# Side-chain swaps in a minibinder against a 2'-5' RNA ligase family protein

The target is a 2'-5' RNA ligase family protein from Actinomycetes.

Target sequence: MTSGDSTTSRDAVIGVAIPVPEPWGEYLRQLRVDYGDTRARHIPTHITLLPPTTTTSAALDGVRAHLSEVAARHTPFEAILRGTGTFRPVSDVVYVQVAQGVASCEQLERDVRSGPLERELSFPYHPHVTLAHDLPQRVLDQVFADLTGFSCTFQVEAFRLYGHRGDELWSPLQDFPMGAAER

Starting binder sequence: MTALEVLREFAERALKMMENASEESKRRYREAVEELLEKYSDEELEENVKELMREIKEIAKKELPEESRDIDEQLGPLYLYLMKKYRESKEEKR

A model of the two together, with the target as the first chain:
Amino acid sequence: MTSGDSTTSRDAVIGVAIPVPEPWGEYLRQLRVDYGDTRARHIPTHITLLPPTTTTSAALDGVRAHLSEVAARHTPFEAILRGTGTFRPVSDVVYVQVAQGVASCEQLERDVRSGPLERELSFPYHPHVTLAHDLPQRVLDQVFADLTGFSCTFQVEAFRLYGHRGDELWSPLQDFPMGAAER
Amino acid sequence: MTALEVLREFAERALKMMENASEESKRRYREAVEELLEKYSDEELEENVKELMREIKEIAKKELPEESRDIDEQLGPLYLYLMKKYRESKEEKR
């Protein structure tokens, strides 16, 4: 590049998620880091709606418009996070289960995954909150046991678009408030 | 759904998740799947899936940097879903 940067098209990597609110969001994020998942240092605690997805910077305005329309069609709902699960032995992941609000998360994910974000899933969507990823088995056992009694309740009132820059850096780009019961 | 169908469906869906991997890696993955299917027995389903998972994880770590952090988050639920269907079909036939 003769000018060193600005003459080429740029890819953007984005994601969409429900942020877990305070005080539980920071609590769980710090636990991830404390157990040794240091790659999560800059990953806010969340329930994924759209995993990291490559698009272009030029497409982002359309994505934002789409997400605003999706949010307007959904109303806030109660979520309960409770207990632990794991994808072992297939995947080295321990997570907090979504004990209530699963159907609402499913409906929201389906609408997010439409329009400019249309894609086919290879599996049924599974909402969860990751606590540990790719750590030694003894540590995964510890996380599973330590948080098996964890529980929190909150209202899901918005979801958030993130940009992903390099490894493990999640930059919030925009919140999408869900439609109140407006007329 | 039979155990063989679980292995086939897992392998096929996982390949779609790696669509951006190199053609060489995808070809080697397909060959590994064919070898497992030729030697398949129901008693080895979990071991065969674990073997495929190792291959998938290696490809993802090497070739799918932005999306690879989520490959484990997708394959875990896929396997749980297929195994649930498989176990339910066996229970109903009893």

All structures and changes in binding described here are predicted, not measured.

Variant 1. The R69K variant is predicted to bind less strongly than the parent, meaning the best design so far, here the starting one. Binder Arg69 lies in a loop and only grazes target His133 and Asp167. Lysine keeps the positive charge, yet the binder can no longer be placed reliably on the target. Such faint contacts do not explain the loss, and Arg69 stays.

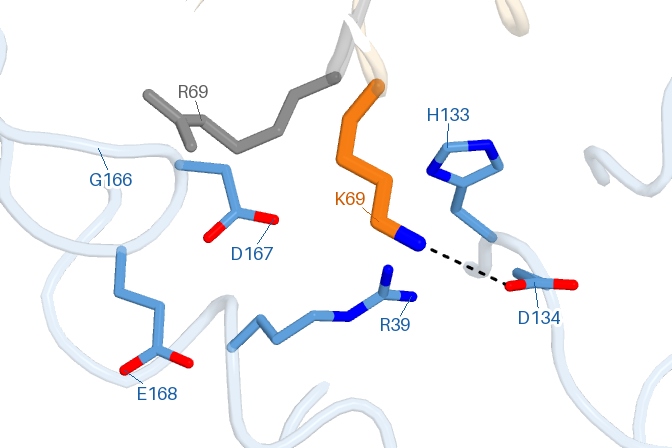
R69K near target His133, Asp167 and Glu168, with the old side chain in gray, the new one in orange and target residues in blue. Only one of the repeated predictions is pictured each time, with dashes for its possible hydrogen bonds; the text goes by what most predictions agree on, which may be fewer bonds.

Variant 2. The predicted effect of E73N on binding is negative. Binder Glu73, in helix 4, rests against target Val93 and Thr130 and hydrogen-bonds to His128 and Thr130. Asparagine is shorter and uncharged, so it may fail to reach these partners, although the new complex is too uncertain to confirm this. Glu73 is kept.

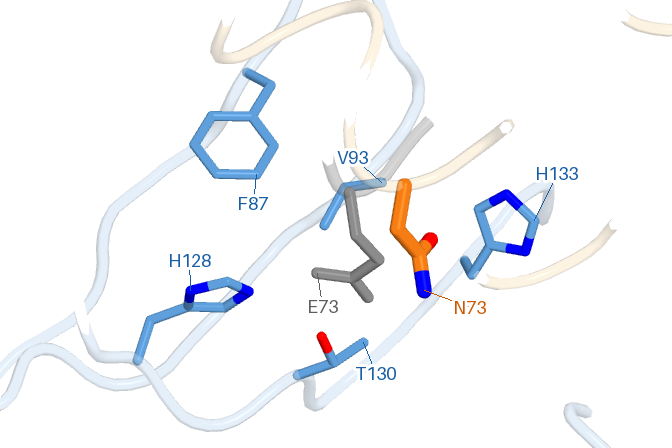
E73N with target Val93, His128 and Thr130.

Variant 3. The computed outcome of E66K is a loss of binding. Binder Glu66, a loop residue, brushes target Val13 and Pro52, and reversing its charge leaves no dependable model of the complex. Neither neighbor is charged, so the contacts offer no clear cause. The swap is dropped.

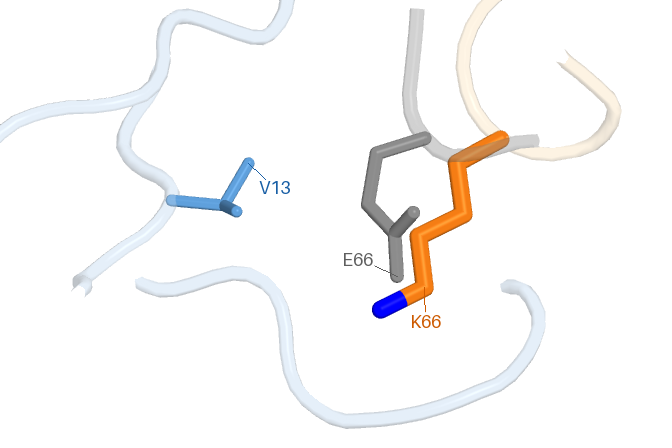
E66K near target Val13.

Variant 4. Introduce Q74E and the result is a large improvement in predicted binding. In helix 4 of the binder, glutamine and glutamate both lie against target Phe123. Nearby, binder Glu73 loses its packing with target Val93 and Thr130, and binder Asp72 comes close to the like-charged target Asp134. Neither change looks helpful, so the gain more plausibly comes from the added negative charge, though this model shows no charged partner for it. This variant becomes the parent.

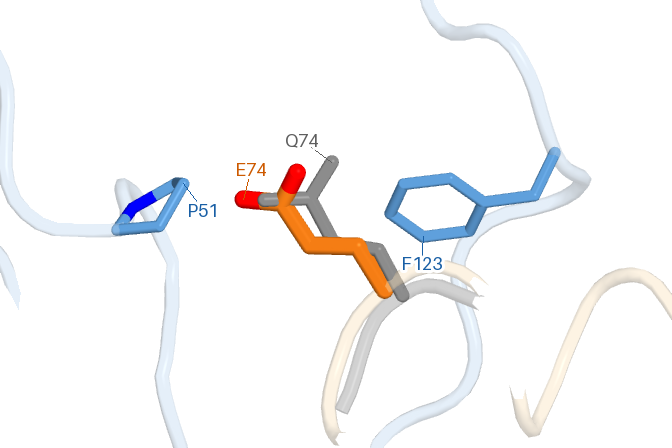
Q74E with target Pro51 and Phe123.

Variant 5. The Y81L variant is expected to bind less strongly than the parent. Binder Tyr81, in helix 4, meets target Pro124, and leucine retains that contact. A flat aromatic ring often pairs well with proline, and a smaller, branched side chain probably covers it less well. Tyr81 stays.

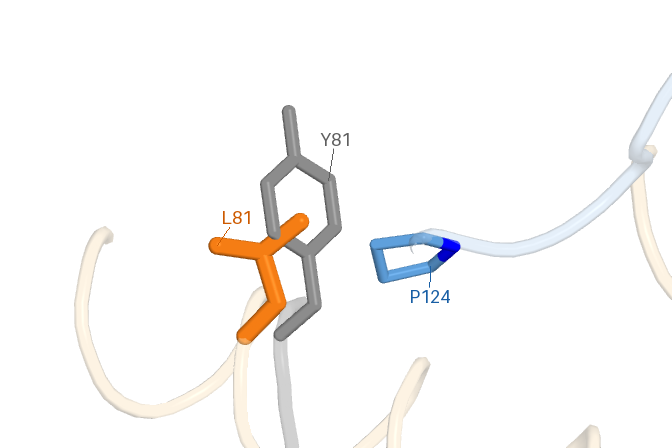
Y81L beside target Pro124.

Variant 6. The modelled effect of L78S on binding is positive. Serine, though small and polar, still touches target Phe123 from helix 4, as leucine does. The new contacts arise in binder helix 3, where Arg54 settles against target Pro89 and Val90, and Lys57 hydrogen-bonds to the backbone of target Val90. Removing leucine may let the binder seat itself better against that loop. Ser78 joins Glu74 in the new parent.

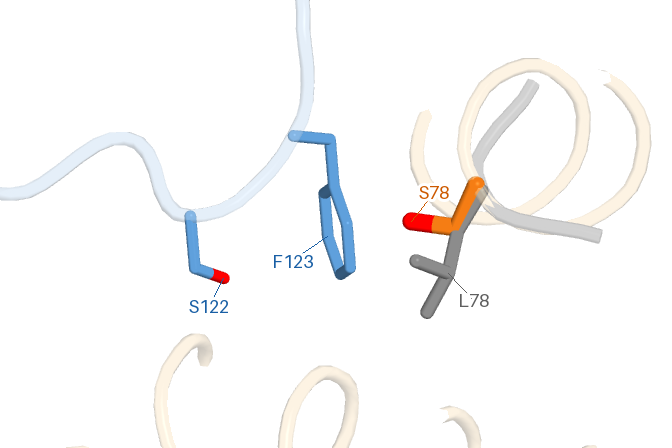
L78S with target Ser122 and Phe123.

Variant 7. The predicted outcome of D72S is a large loss of binding. Binder Asp72, in helix 4, fits against target Ser91 and His133 and hydrogen-bonds to the histidine. Serine keeps only the hydrogen bond from its own backbone to Ser91, and binder Glu74 also loses touch with target Pro51. The aspartate side chain appears to anchor this part of the helix, and it is retained.

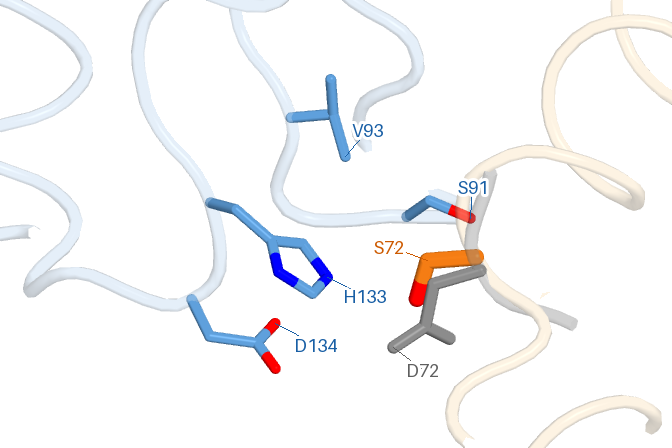
D72S with target Ser91, His133 and Asp134.

Variant 8. Introduce S78V and predicted binding declines. Valine touches target Phe123 as serine does, but the binder shifts. Its Arg54 and Lys57 lose the contacts with target Pro89 and Val90 that arrived with serine, while its Glu46 picks up Pro89. A branched aliphatic side chain, whether valine or leucine, may sit awkwardly here. The parent keeps Ser78.

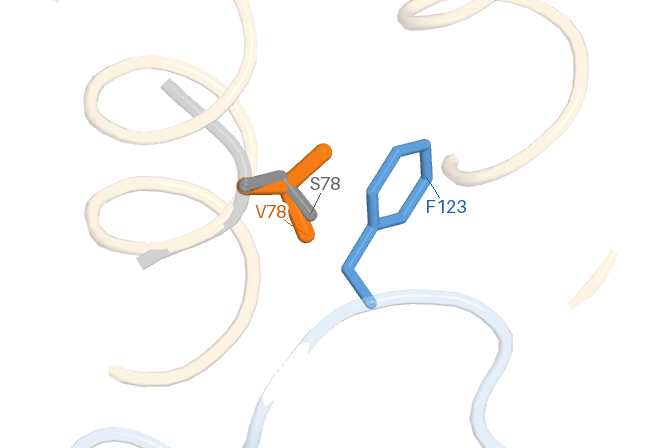
S78V beside target Phe123.

Variant 9. The E74Q variant is predicted to bind far less strongly than the parent. In the current parent, binder Glu74 lies against target Pro51 and forms a salt bridge with target Arg119, whereas glutamine finds no lasting partner. Binder Arg54 and Lys57 also lose packing against the target's Val90 loop, though binder Met17 gains target Ser122. Since the two side chains are nearly the same shape, this reversal supports charge as the source of the gain in variant 4. Glu74 stays.

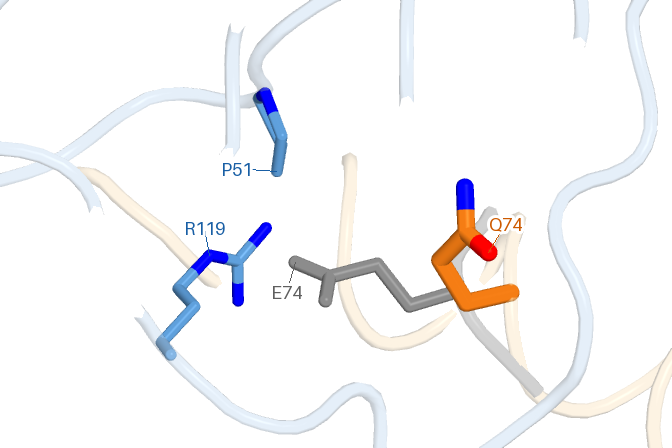
E74Q with target Pro51 and Arg119.

Variant 10. The computed effect of G76N on binding is strongly negative. Binder Gly76, in helix 4, just skims target Phe87 and Ser91. Asparagine presses against Phe87 and hydrogen-bonds to Ser91, but the binder moves, breaking the hydrogen bonds from its Asp72 to target Ser91 and His133 and from its Glu73 to target His128. The added contacts seem to cost more than they bring, and the swap is discarded.

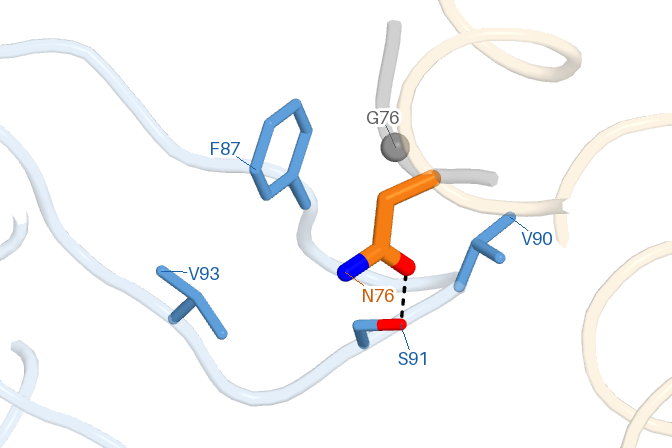
G76N with target Phe87, Val90, Ser91 and Val93.

Variant 11. The modelled outcome of G76V is a large loss of binding. Valine makes a nonpolar contact with target Phe87, but the backbone of binder Asp72 again loses its bond to target Ser91. Binder Arg13 and Met53 also lose packing with target Ser122 and Val90, respectively. A polar and a nonpolar replacement both fare badly, which suggests there is little room for a side chain. Gly76 remains.

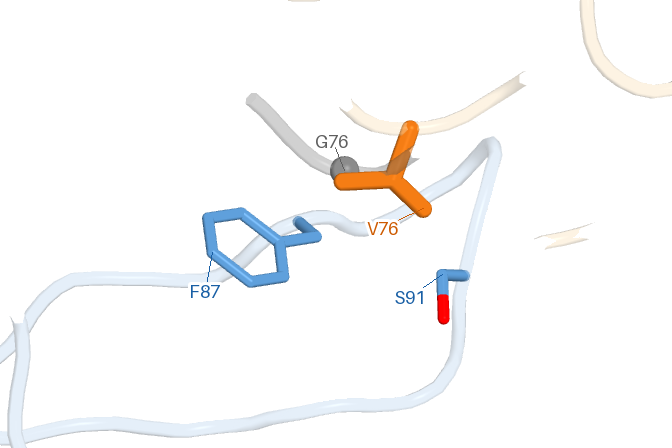
G76V with target Phe87 and Ser91.

Variant 12. Introduce D70H and the result is a steep decline in predicted binding. Binder Asp70, in the loop before helix 4, has only a glancing contact with target His133, while histidine leans on target Pro51 and Pro52. The binder shifts, bringing its Val49 to target Val90 and its Arg69 into a salt bridge with target Glu168. In exchange, binder Arg54 and Lys57 give up their packing and hydrogen bond at the Val90 loop, which may account for the loss. Asp70 is kept.

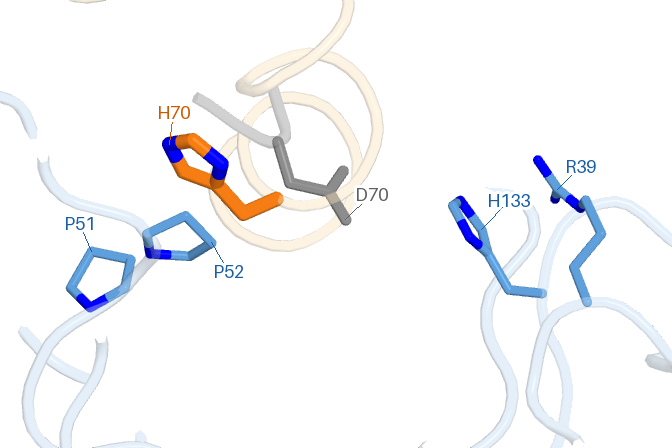
D70H with target Pro51, Pro52 and His133.

Variant 13. The S78F variant is expected to bind more strongly than the parent. Phenylalanine takes over serine's contact with target Phe123, and binder Tyr81 now reaches that residue too. Binder Arg13 loses its hydrogen bond and packing with target Ser122 and approaches the like-charged target Arg119, but the aromatic cluster apparently outweighs this. Since leucine and valine both trail serine, the benefit probably lies in the flat ring more than in hydrophobicity alone. Phe78 is carried forward.

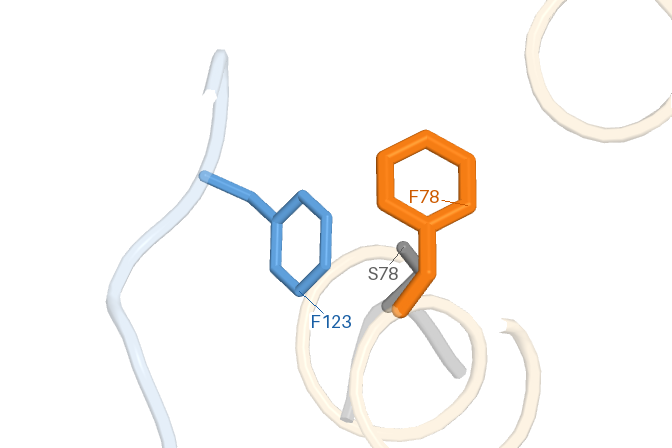
S78F beside target Phe123.

Variant 14. The predicted effect of P77A on binding is about neutral. Alanine meets target Phe87 and His126 from helix 4 just as proline does. Binder Leu80 gains a contact with target His126, while binder Asp72 loses its packing with target Ser91. A compact nonpolar side chain seems sufficient, but with no clear gain the parent keeps Pro77.

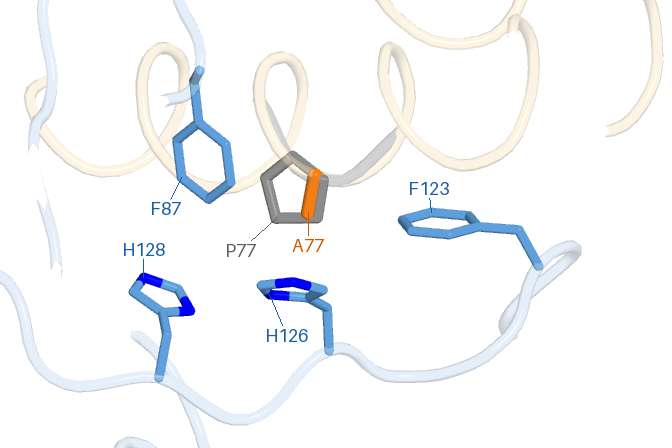
P77A with target Phe87, Phe123, His126 and His128.

Variant 15. The computed outcome of R69Y is a loss of binding. In this parent, the binder's loop residue Arg69 has no persistent contact with the target, whereas tyrosine lies against target His133 and Glu168. Added contact is therefore no guarantee of improvement, and as with lysine, the cause of the loss is unclear. Arg69 stays.

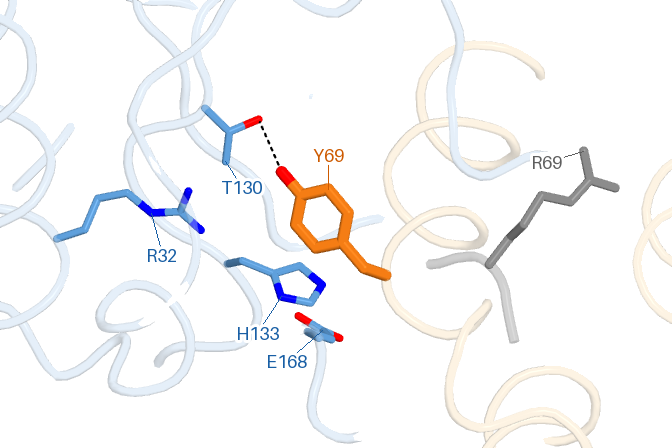
R69Y near target His133 and Glu168, with the old binder laid onto the new pose.

Variant 16. Introduce E19P and there is no real shift in predicted binding. Position 19 lies in a binder loop, and neither side chain engages the target consistently. The loop presumably tolerates both the lost charge and proline's restricted backbone. The parent is unchanged.

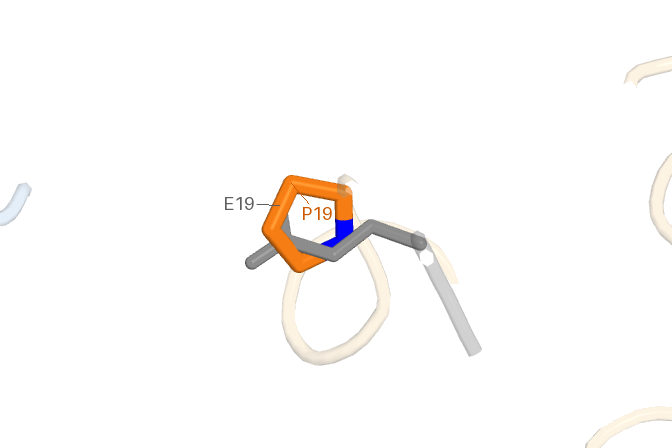
E19P, with no target residue close enough to be drawn.

The best design overall is variant 13, which differs from the start by Q74E and L78F. It is predicted to bind far better than the starting design, and its interface is modelled with confidence.

Final binder sequence: MTALEVLREFAERALKMMENASEESKRRYREAVEELLEKYSDEELEENVKELMREIKEIAKKELPEESRDIDEELGPFYLYLMKKYRESKEEKR

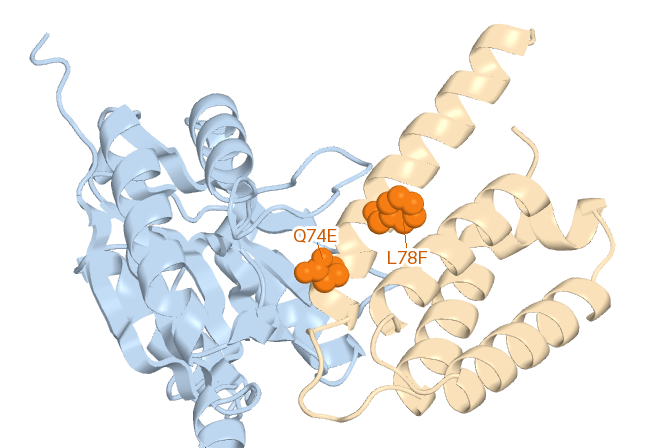
The whole final complex, with the target in pale blue, the binder in pale orange and the side chains that differ from the start as orange spheres.

The predictions favor a binder whose helix 4 presents three acidic side chains: Asp72 to target His133, Glu73 to target His128 and Thr130, and Glu74 to target Arg119. Further along the helix they favor aromatic rings, Phe78 and Tyr81, against the target's Phe123 and Pro124. Between these groups, near target Phe87, small residues do best, with glycine at binder position 76 and proline or alanine at 77. Helix 3 appears to supply a second hold, through Arg54 and Lys57 on the target loop around Pro89 and Val90, with Arg54 also forming a salt bridge to target Asp92.

The predictions disfavor neutral replacements for the three acids, added bulk at binder position 76, and branched aliphatic side chains at 78 or 81. They also favor keeping Glu66, Arg69 and Asp70 in the binder's loop, despite their sparse contacts. A new contact is unlikely to help if making it pulls either helix away from its existing partners.